The target is a DUF397 domain-containing protein from Streptomyces.

Target sequence: MAHERFHQGDGSARYEGPATVVFPDGREAAVIASLMLRLDPSTVPDFSYDRHSTWGGSLTLAGDDEVDLFDAAPGILRLPDGRVGSFMATSGPREAGCSGLGPAPFGQAWDH

Starting minibinder: MTREERLYVKMARFANLAIKQGIPLEQAEAQLSPENRRILRGGFDLAEKYDVDELSDEEAYRLVREAVRRRRAQ

Structure prediction before any mutation:
Amino acid sequence: MAHERFHQGDGSARYEGPATVVFPDGREAAVIASLMLRLDPSTVPDFSYDRHSTWGGSLTLAGDDEVDLFDAAPGILRLPDGRVGSFMATSGPREAGCSGLGPAPFGQAWDH
Amino acid sequence: MTREERLYVKMARFANLAIKQGIPLEQAEAQLSPENRRILRGGFDLAEKYDVDELSDEEAYRLVREAVRRRRAQ
Repeated sequence: MAHERFHQGDGSARYEGPATVVFPDGREAAVIASLMLRLDPSTVPDFSYDRHSTWGGSLTLAGDDEVDLFDAAPGILRLPDGRVGSFMATSGPREAGCSGLGPAPFGQAWDH
Repeated sequence: MTREERLYVKMARFANLAIKQGIPLEQAEAQLSPENRRILRGGFDLAEKYDVDELSDEEAYRLVREAVRRRRAQ
């Protein structure tokens, strides 16, 4: 079951659960994601939180797919509810650091 | 290409995407190790001059490697 914890104070949020990596060639792989989001407008002059939030963490292949997570450069991370975010995998093949770019696919502060 | 060479290309393309989206370097590098930050900064230098999406992987690798080298020689 997916667990999304909306920030514990300072605008942070966590997501722990399943996700799908979409590679540049369109292939998909199931992963387990462990992610954190920080929203800190004081460190950027532009008040667009979508472009200045930071998010990332780790991804682990959930099955025996013959893909290499390192090939997500950049990739799309899709959560079970359909939200997506761009990211780069920094390692592989089966476990990767995840460095997000642009809006995080989790967290609730801006959807309302 | 080796895995290390692909990392350089990935950093260049990631930097290119950040520039196209108006995302500053500080945000783009926030989740990266110090070594990967150095490579990404080279990628930003390249992406300010070229649309990295229009370069082959080999061209992108060579240009980012040169940018990283120049930063270390300062």

Every structure and binding outcome here comes from a model, and none has been measured.

The binder's Arg3, in its first helix, forms a salt bridge with the target's Asp68 and rests against Phe70. What does R3E do? The variant is predicted to bind worse than the parent (the best design so far), which therefore stays. The model cannot place it reliably, but a negative charge facing Asp68 would probably turn attraction into repulsion.

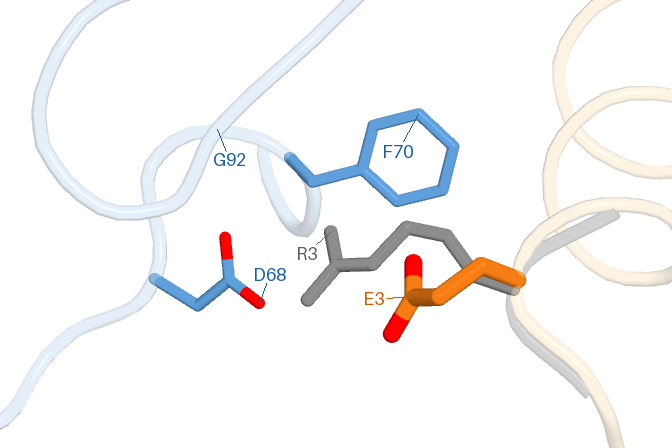
R3E overlaid on the parent's pose near Asp68 and Phe70, with the old side chain gray, the new one orange and target residues blue. Throughout, dashed lines are the polar contacts of just the one model drawn; some don't hold up in repeat predictions, and the text doesn't count them.

Further along that helix, Lys10 hydrogen-bonds to the target backbone at Phe70 and Ala89 and lies against Phe70, Ala73 and Met88. How does K10Y fare? A weaker binder is expected, and the substitution is dropped. Its pose is uncertain, though a rigid ring may be unable to reach the backbone as flexible lysine does.

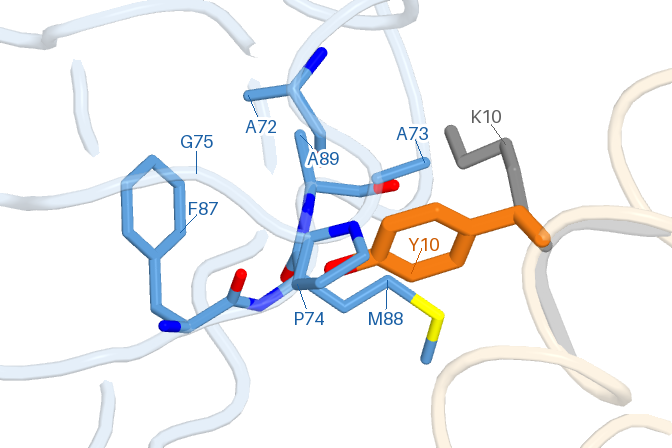
K10Y overlaid on the parent's pose near the target's Ala73, Met88 and Ala89.

Arg6, also in the binder's first helix, leans on the target's Phe70 and pairs with Asp71. What follows from R6H? This design is predicted to bind worse, so arginine stays. No dependable pose emerges. Histidine is shorter and mostly uncharged, which likely makes it a poorer partner for this acidic patch.

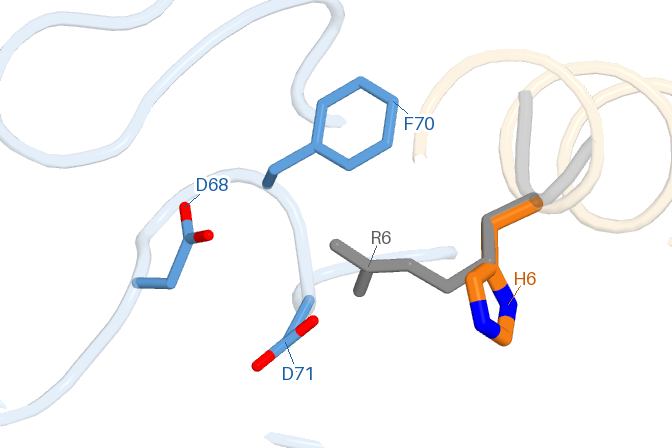
R6H overlaid on the parent's pose near the target's Asp68, Phe70 and Asp71.

Gly22 sits in the loop after the binder's first helix and has no lasting contact with the target. What is the effect of G22P? The model expects a weaker binder, with an unsettled pose, and the parent stands. Contacts do not explain this, but proline may forbid a backbone turn that glycine allows.

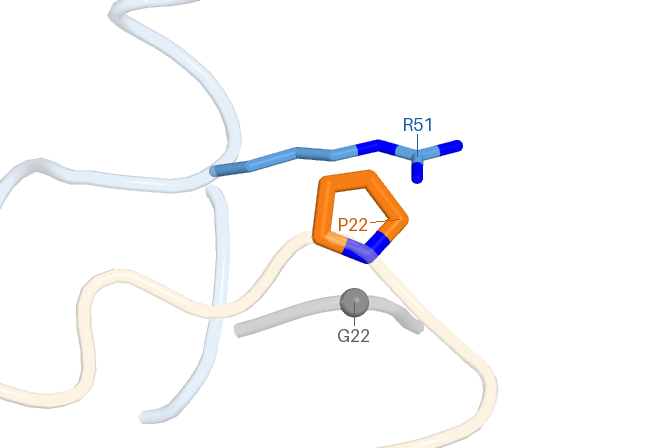
G22P overlaid on the parent's pose near the target's Arg51.

At the end of the first helix, the binder's Gln21 grazes the target's Leu101 and Gly102. How does Q21W compare? It is predicted to bind worse and is set aside. With no trustworthy pose, one can only suggest that tryptophan is too bulky for this edge of the interface.

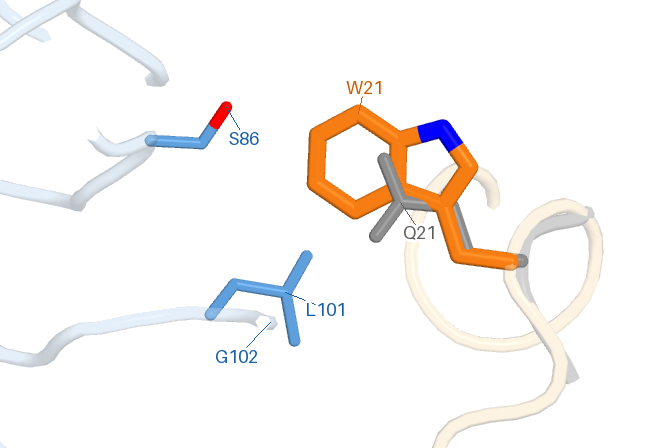
Q21W overlaid on the parent's pose near the target's Ser86, Leu101 and Gly102.

The binder's Arg13, in the first helix, makes no consistent contact with the target. What comes of R13K? The variant is predicted to bind better and becomes the parent. Lys13 brushes the target's Ala73 and Pro74. A slimmer side chain with the same charge may sit more easily beside that loop, although such light contact explains little.

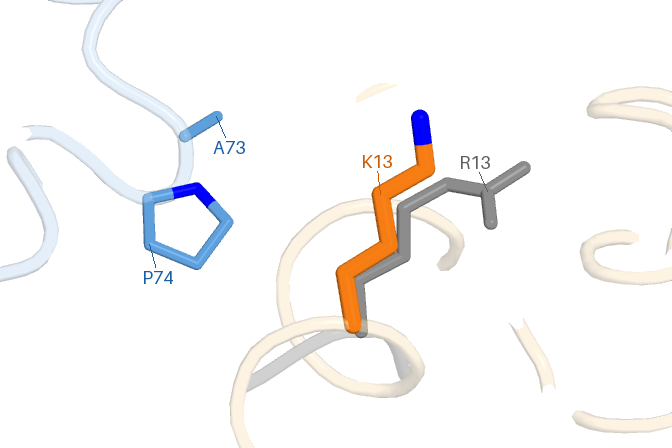
R13K beside the target's Ala73 and Pro74.

In this parent, Lys10 still bonds to the target backbone at Phe70 and Ala89 and touches Phe70, Ala73 and Met88. What does K10Y do alongside Lys13? It is expected to be a far weaker binder and is discarded. The pose is again unreliable, and the ring plausibly crowds a site suited to a slimmer polar group.

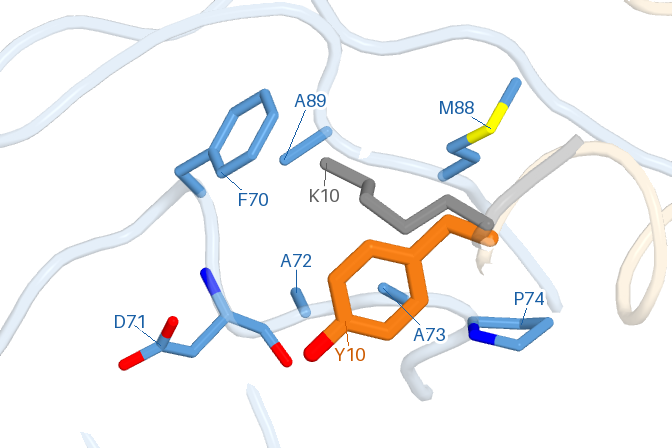
K10Y overlaid on the parent's pose near the target's Phe70, Ala73, Met88 and Ala89.

The next step concerns the same Lys10, with the same backbone bonds and neighbors. What about K10I? The prediction is that it binds far worse, so lysine remains. The model settles on no clear arrangement. Isoleucine's branched side chain cannot donate a hydrogen bond, and it may leave the target's backbone oxygens covered but unpartnered.

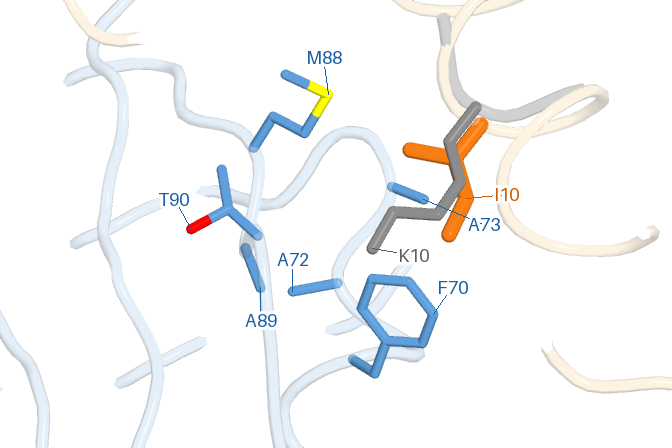
K10I near the target's Phe70, Ala73, Met88 and Ala89.

The binder's Arg6 still lies on the target's Phe70 and forms its salt bridge with Asp71. How does R6A turn out? A much weaker binder is expected, and the parent is unchanged. The pose is doubtful, but alanine offers neither charge nor reach. Taken with histidine, this suggests that a long, positive side chain suits the position.

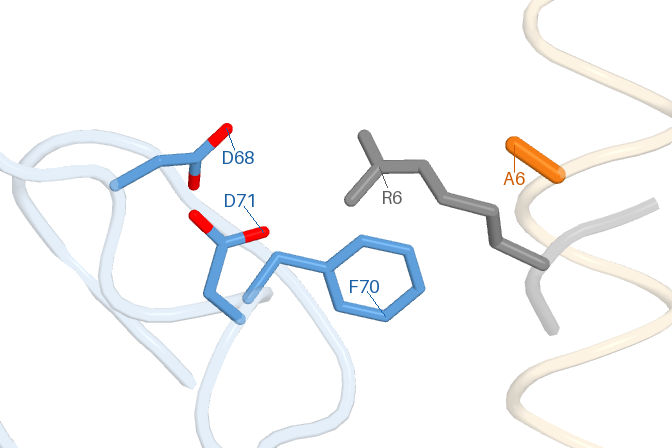
R6A near the target's Asp68, Phe70 and Asp71.

In the current parent, Gln21 lightly touches the target's Ser86 and Leu101. What happens with Q21N? This variant is predicted to bind worse and is not kept. Asn21 has no persistent contact with the target, probably because the shorter side chain falls short of it.

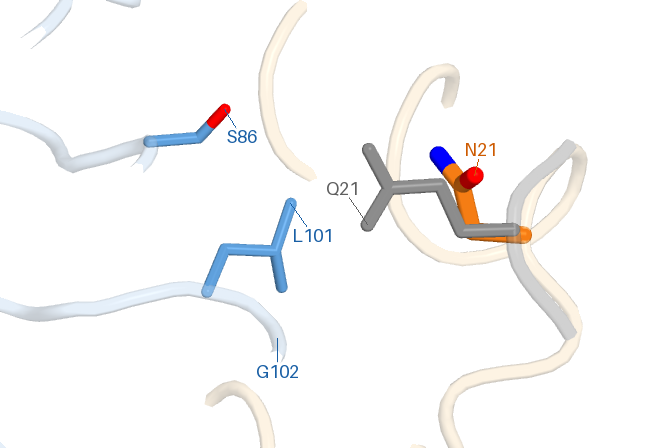
Q21N near the target's Ser86, Leu101 and Gly102.

Leu32, in the loop after the binder's second helix, nestles against the target's Met88. What does L32W bring? The result is expected to be a weaker binder, and leucine is retained. Its placement is uncertain. Tryptophan is also hydrophobic, but its broad ring may not fit the space beside Met88.

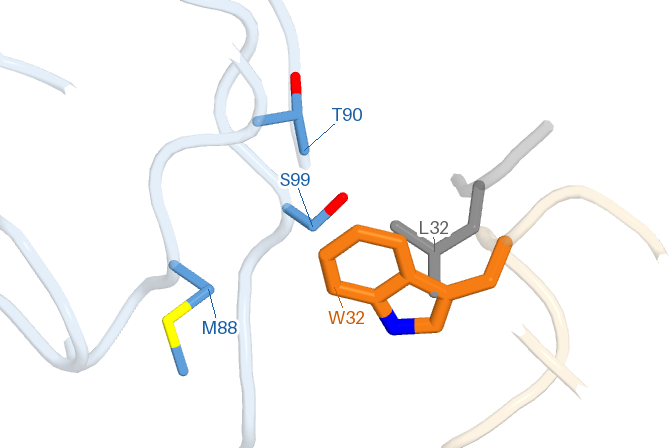
L32W near the target's Met88, Thr90 and Ser99.

In the same loop, the binder's Gln31 hydrogen-bonds to the target's Thr54 and lies against Trp55 and Ser99. How does Q31N perform? It is predicted to bind better and takes over as the parent. Asn31 keeps the Ser99 contact and now hydrogen-bonds to the backbone of Trp55. The shorter amide seems well placed to meet that strand, with less flexibility to give up on binding.

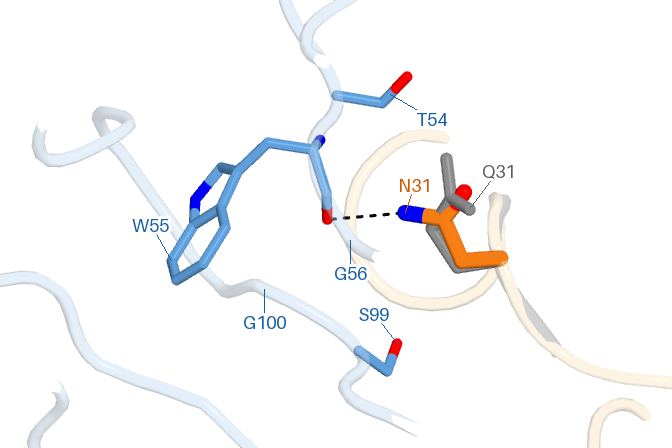
Q31N near the target's Thr54, Trp55 and Ser99.

Met11, in the binder's first helix, sits against the target's Met88. What is the outcome of M11L? The model predicts that it binds worse, so methionine stays. Leu11 touches Met88 too, and the contacts do not account for the difference.

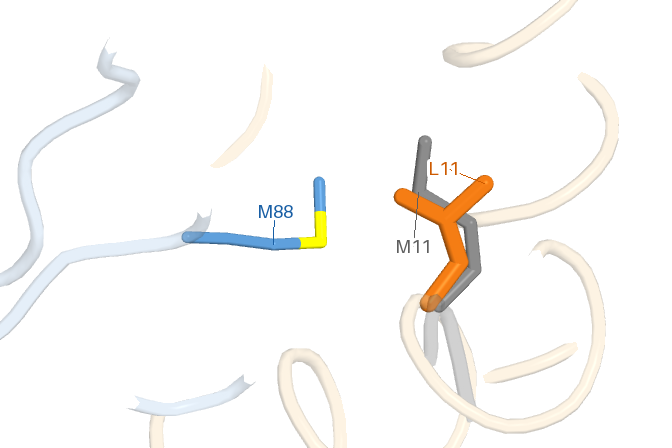
M11L beside the target's Met88.

The binder's Lys10 continues to bond with the target backbone at Phe70 and Ala89 while touching Phe70, Ala73 and Met88. Where does K10N lead? It is expected to be a stronger binder and is carried forward. Asn10 rests only on Ala73, and the binder's Leu32 loses its contact with Met88, so the contacts do not explain the gain. Perhaps a small neutral amide is easier to bury than a charge, while remaining more polar than isoleucine and less bulky than tyrosine.

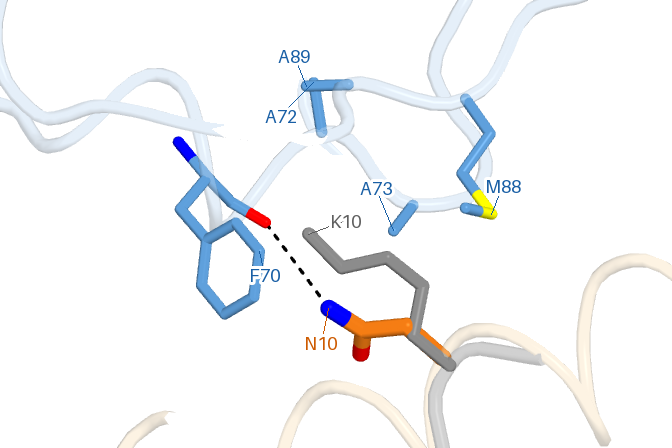
K10N near the target's Phe70, Ala73, Met88 and Ala89.

Gln21 of the binder still only skims the target's Ser86 and Leu101. What does Q21M change? The design is predicted to bind better, making it the new parent. Met21 settles against Leu101, although the binder's Ile23 loses touch with Gly102. Methionine plausibly supplies a nonpolar surface for Leu101, with more reach than asparagine and less bulk than tryptophan.

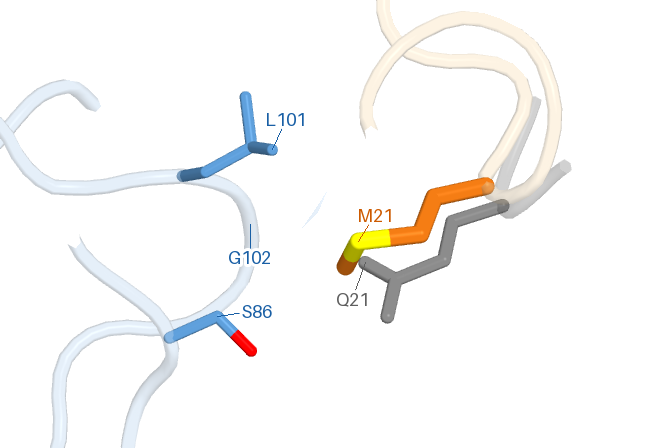
Q21M near the target's Ser86, Leu101 and Gly102.

The parent now carries Asn10 and Met21, and its Met11 still contacts the target's Met88. How does M11L fare in this setting? Here a stronger binder is expected, and the substitution is kept. Leu11 lies against Met88, and the binder's Ile23 regains its contact with Gly102. The reversal suggests that the choice depends on the surrounding residues, though these steps cannot show whether Asn10, Met21 or both matter.

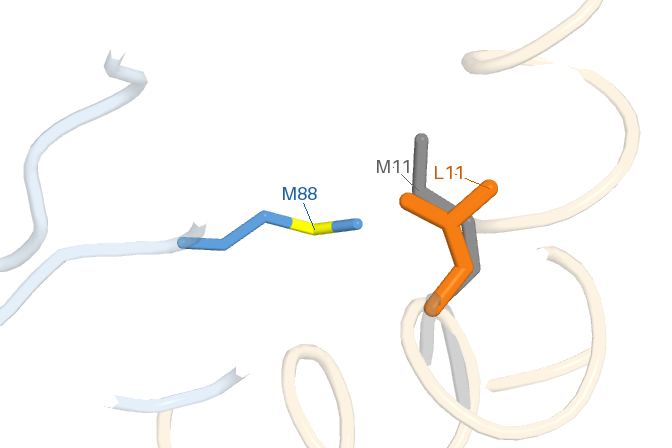
M11L beside the target's Met88.

Leu17, in the binder's first helix, touches both Pro74 and Leu101 of the target. What results from L17T? The variant is predicted to bind far worse, and the parent stands. Thr17 keeps Leu101 but loses Pro74. Threonine is probably too short and polar to span these hydrophobic residues, and it is also less favorable in a helix.

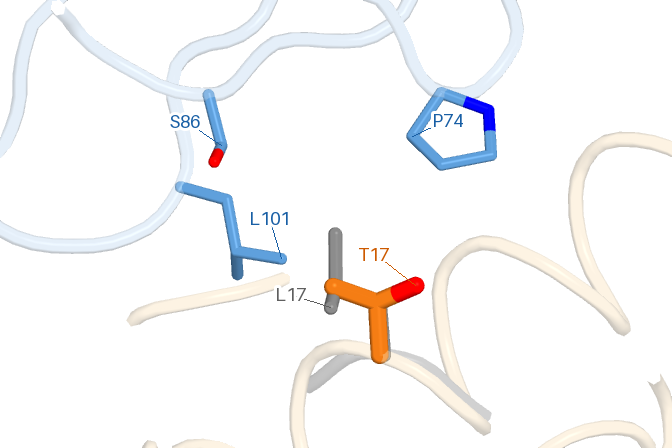
L17T near the target's Pro74, Ser86 and Leu101.

The best design overall combines K10N, M11L, R13K, Q21M and Q31N. It is predicted to bind far better than the starting design, and its interface is modelled with confidence.

Final sequence: MTREERLYVNLAKFANLAIKMGIPLEQAEANLSPENRRILRGGFDLAEKYDVDELSDEEAYRLVREAVRRRRAQ

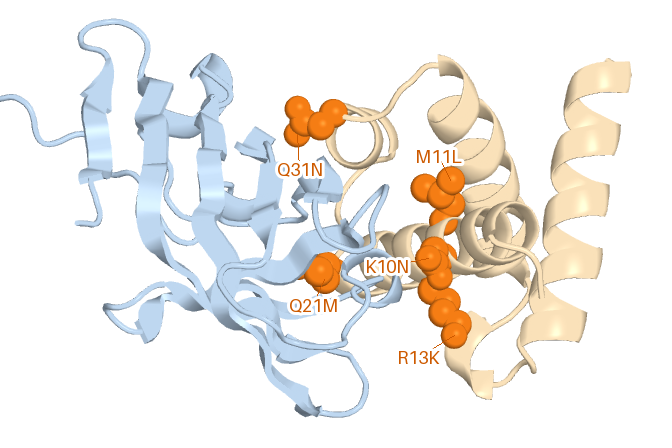
The whole final complex, with the target pale blue, the binder pale orange and the side chains that differ from the start as orange spheres.

For this target, the predictions favor a binder whose first helix presents a hydrophobic face to Pro74, Met88 and Leu101. The binder's Leu11 covers Met88, and its Phe14 lies across Phe87, Met88, Ser99 and Leu101. Leu17 spans Pro74 and Leu101, while Ala18, Met21 and Ile23 gather around Leu101. Position 17 appears to need leucine's nonpolar reach and position 21 a flexible nonpolar chain, whereas leucine at 11 is preferred only in the later background.

Near the start of that helix, the predictions favor long, positive side chains at binder positions 3 and 6. Both arginines join Leu7 on the target's Phe70, and Arg3 pairs with Asp68, though Arg6's salt bridge to Asp71 is absent from the final model. Lysine is preferred to arginine at binder position 13. Short amides suit positions 10 and 31, which in the final model hydrogen-bond to the target backbone at Phe70 and Trp55, respectively. The binder's Gln27 adds a bond to the backbone of Ser53.

The predictions argue against a negative charge at binder position 3, shorter side chains at 6, tyrosine or isoleucine at 10, and short polar residues at 17 or 21. They also disfavor tryptophan at 21 or 32 and proline in place of Gly22.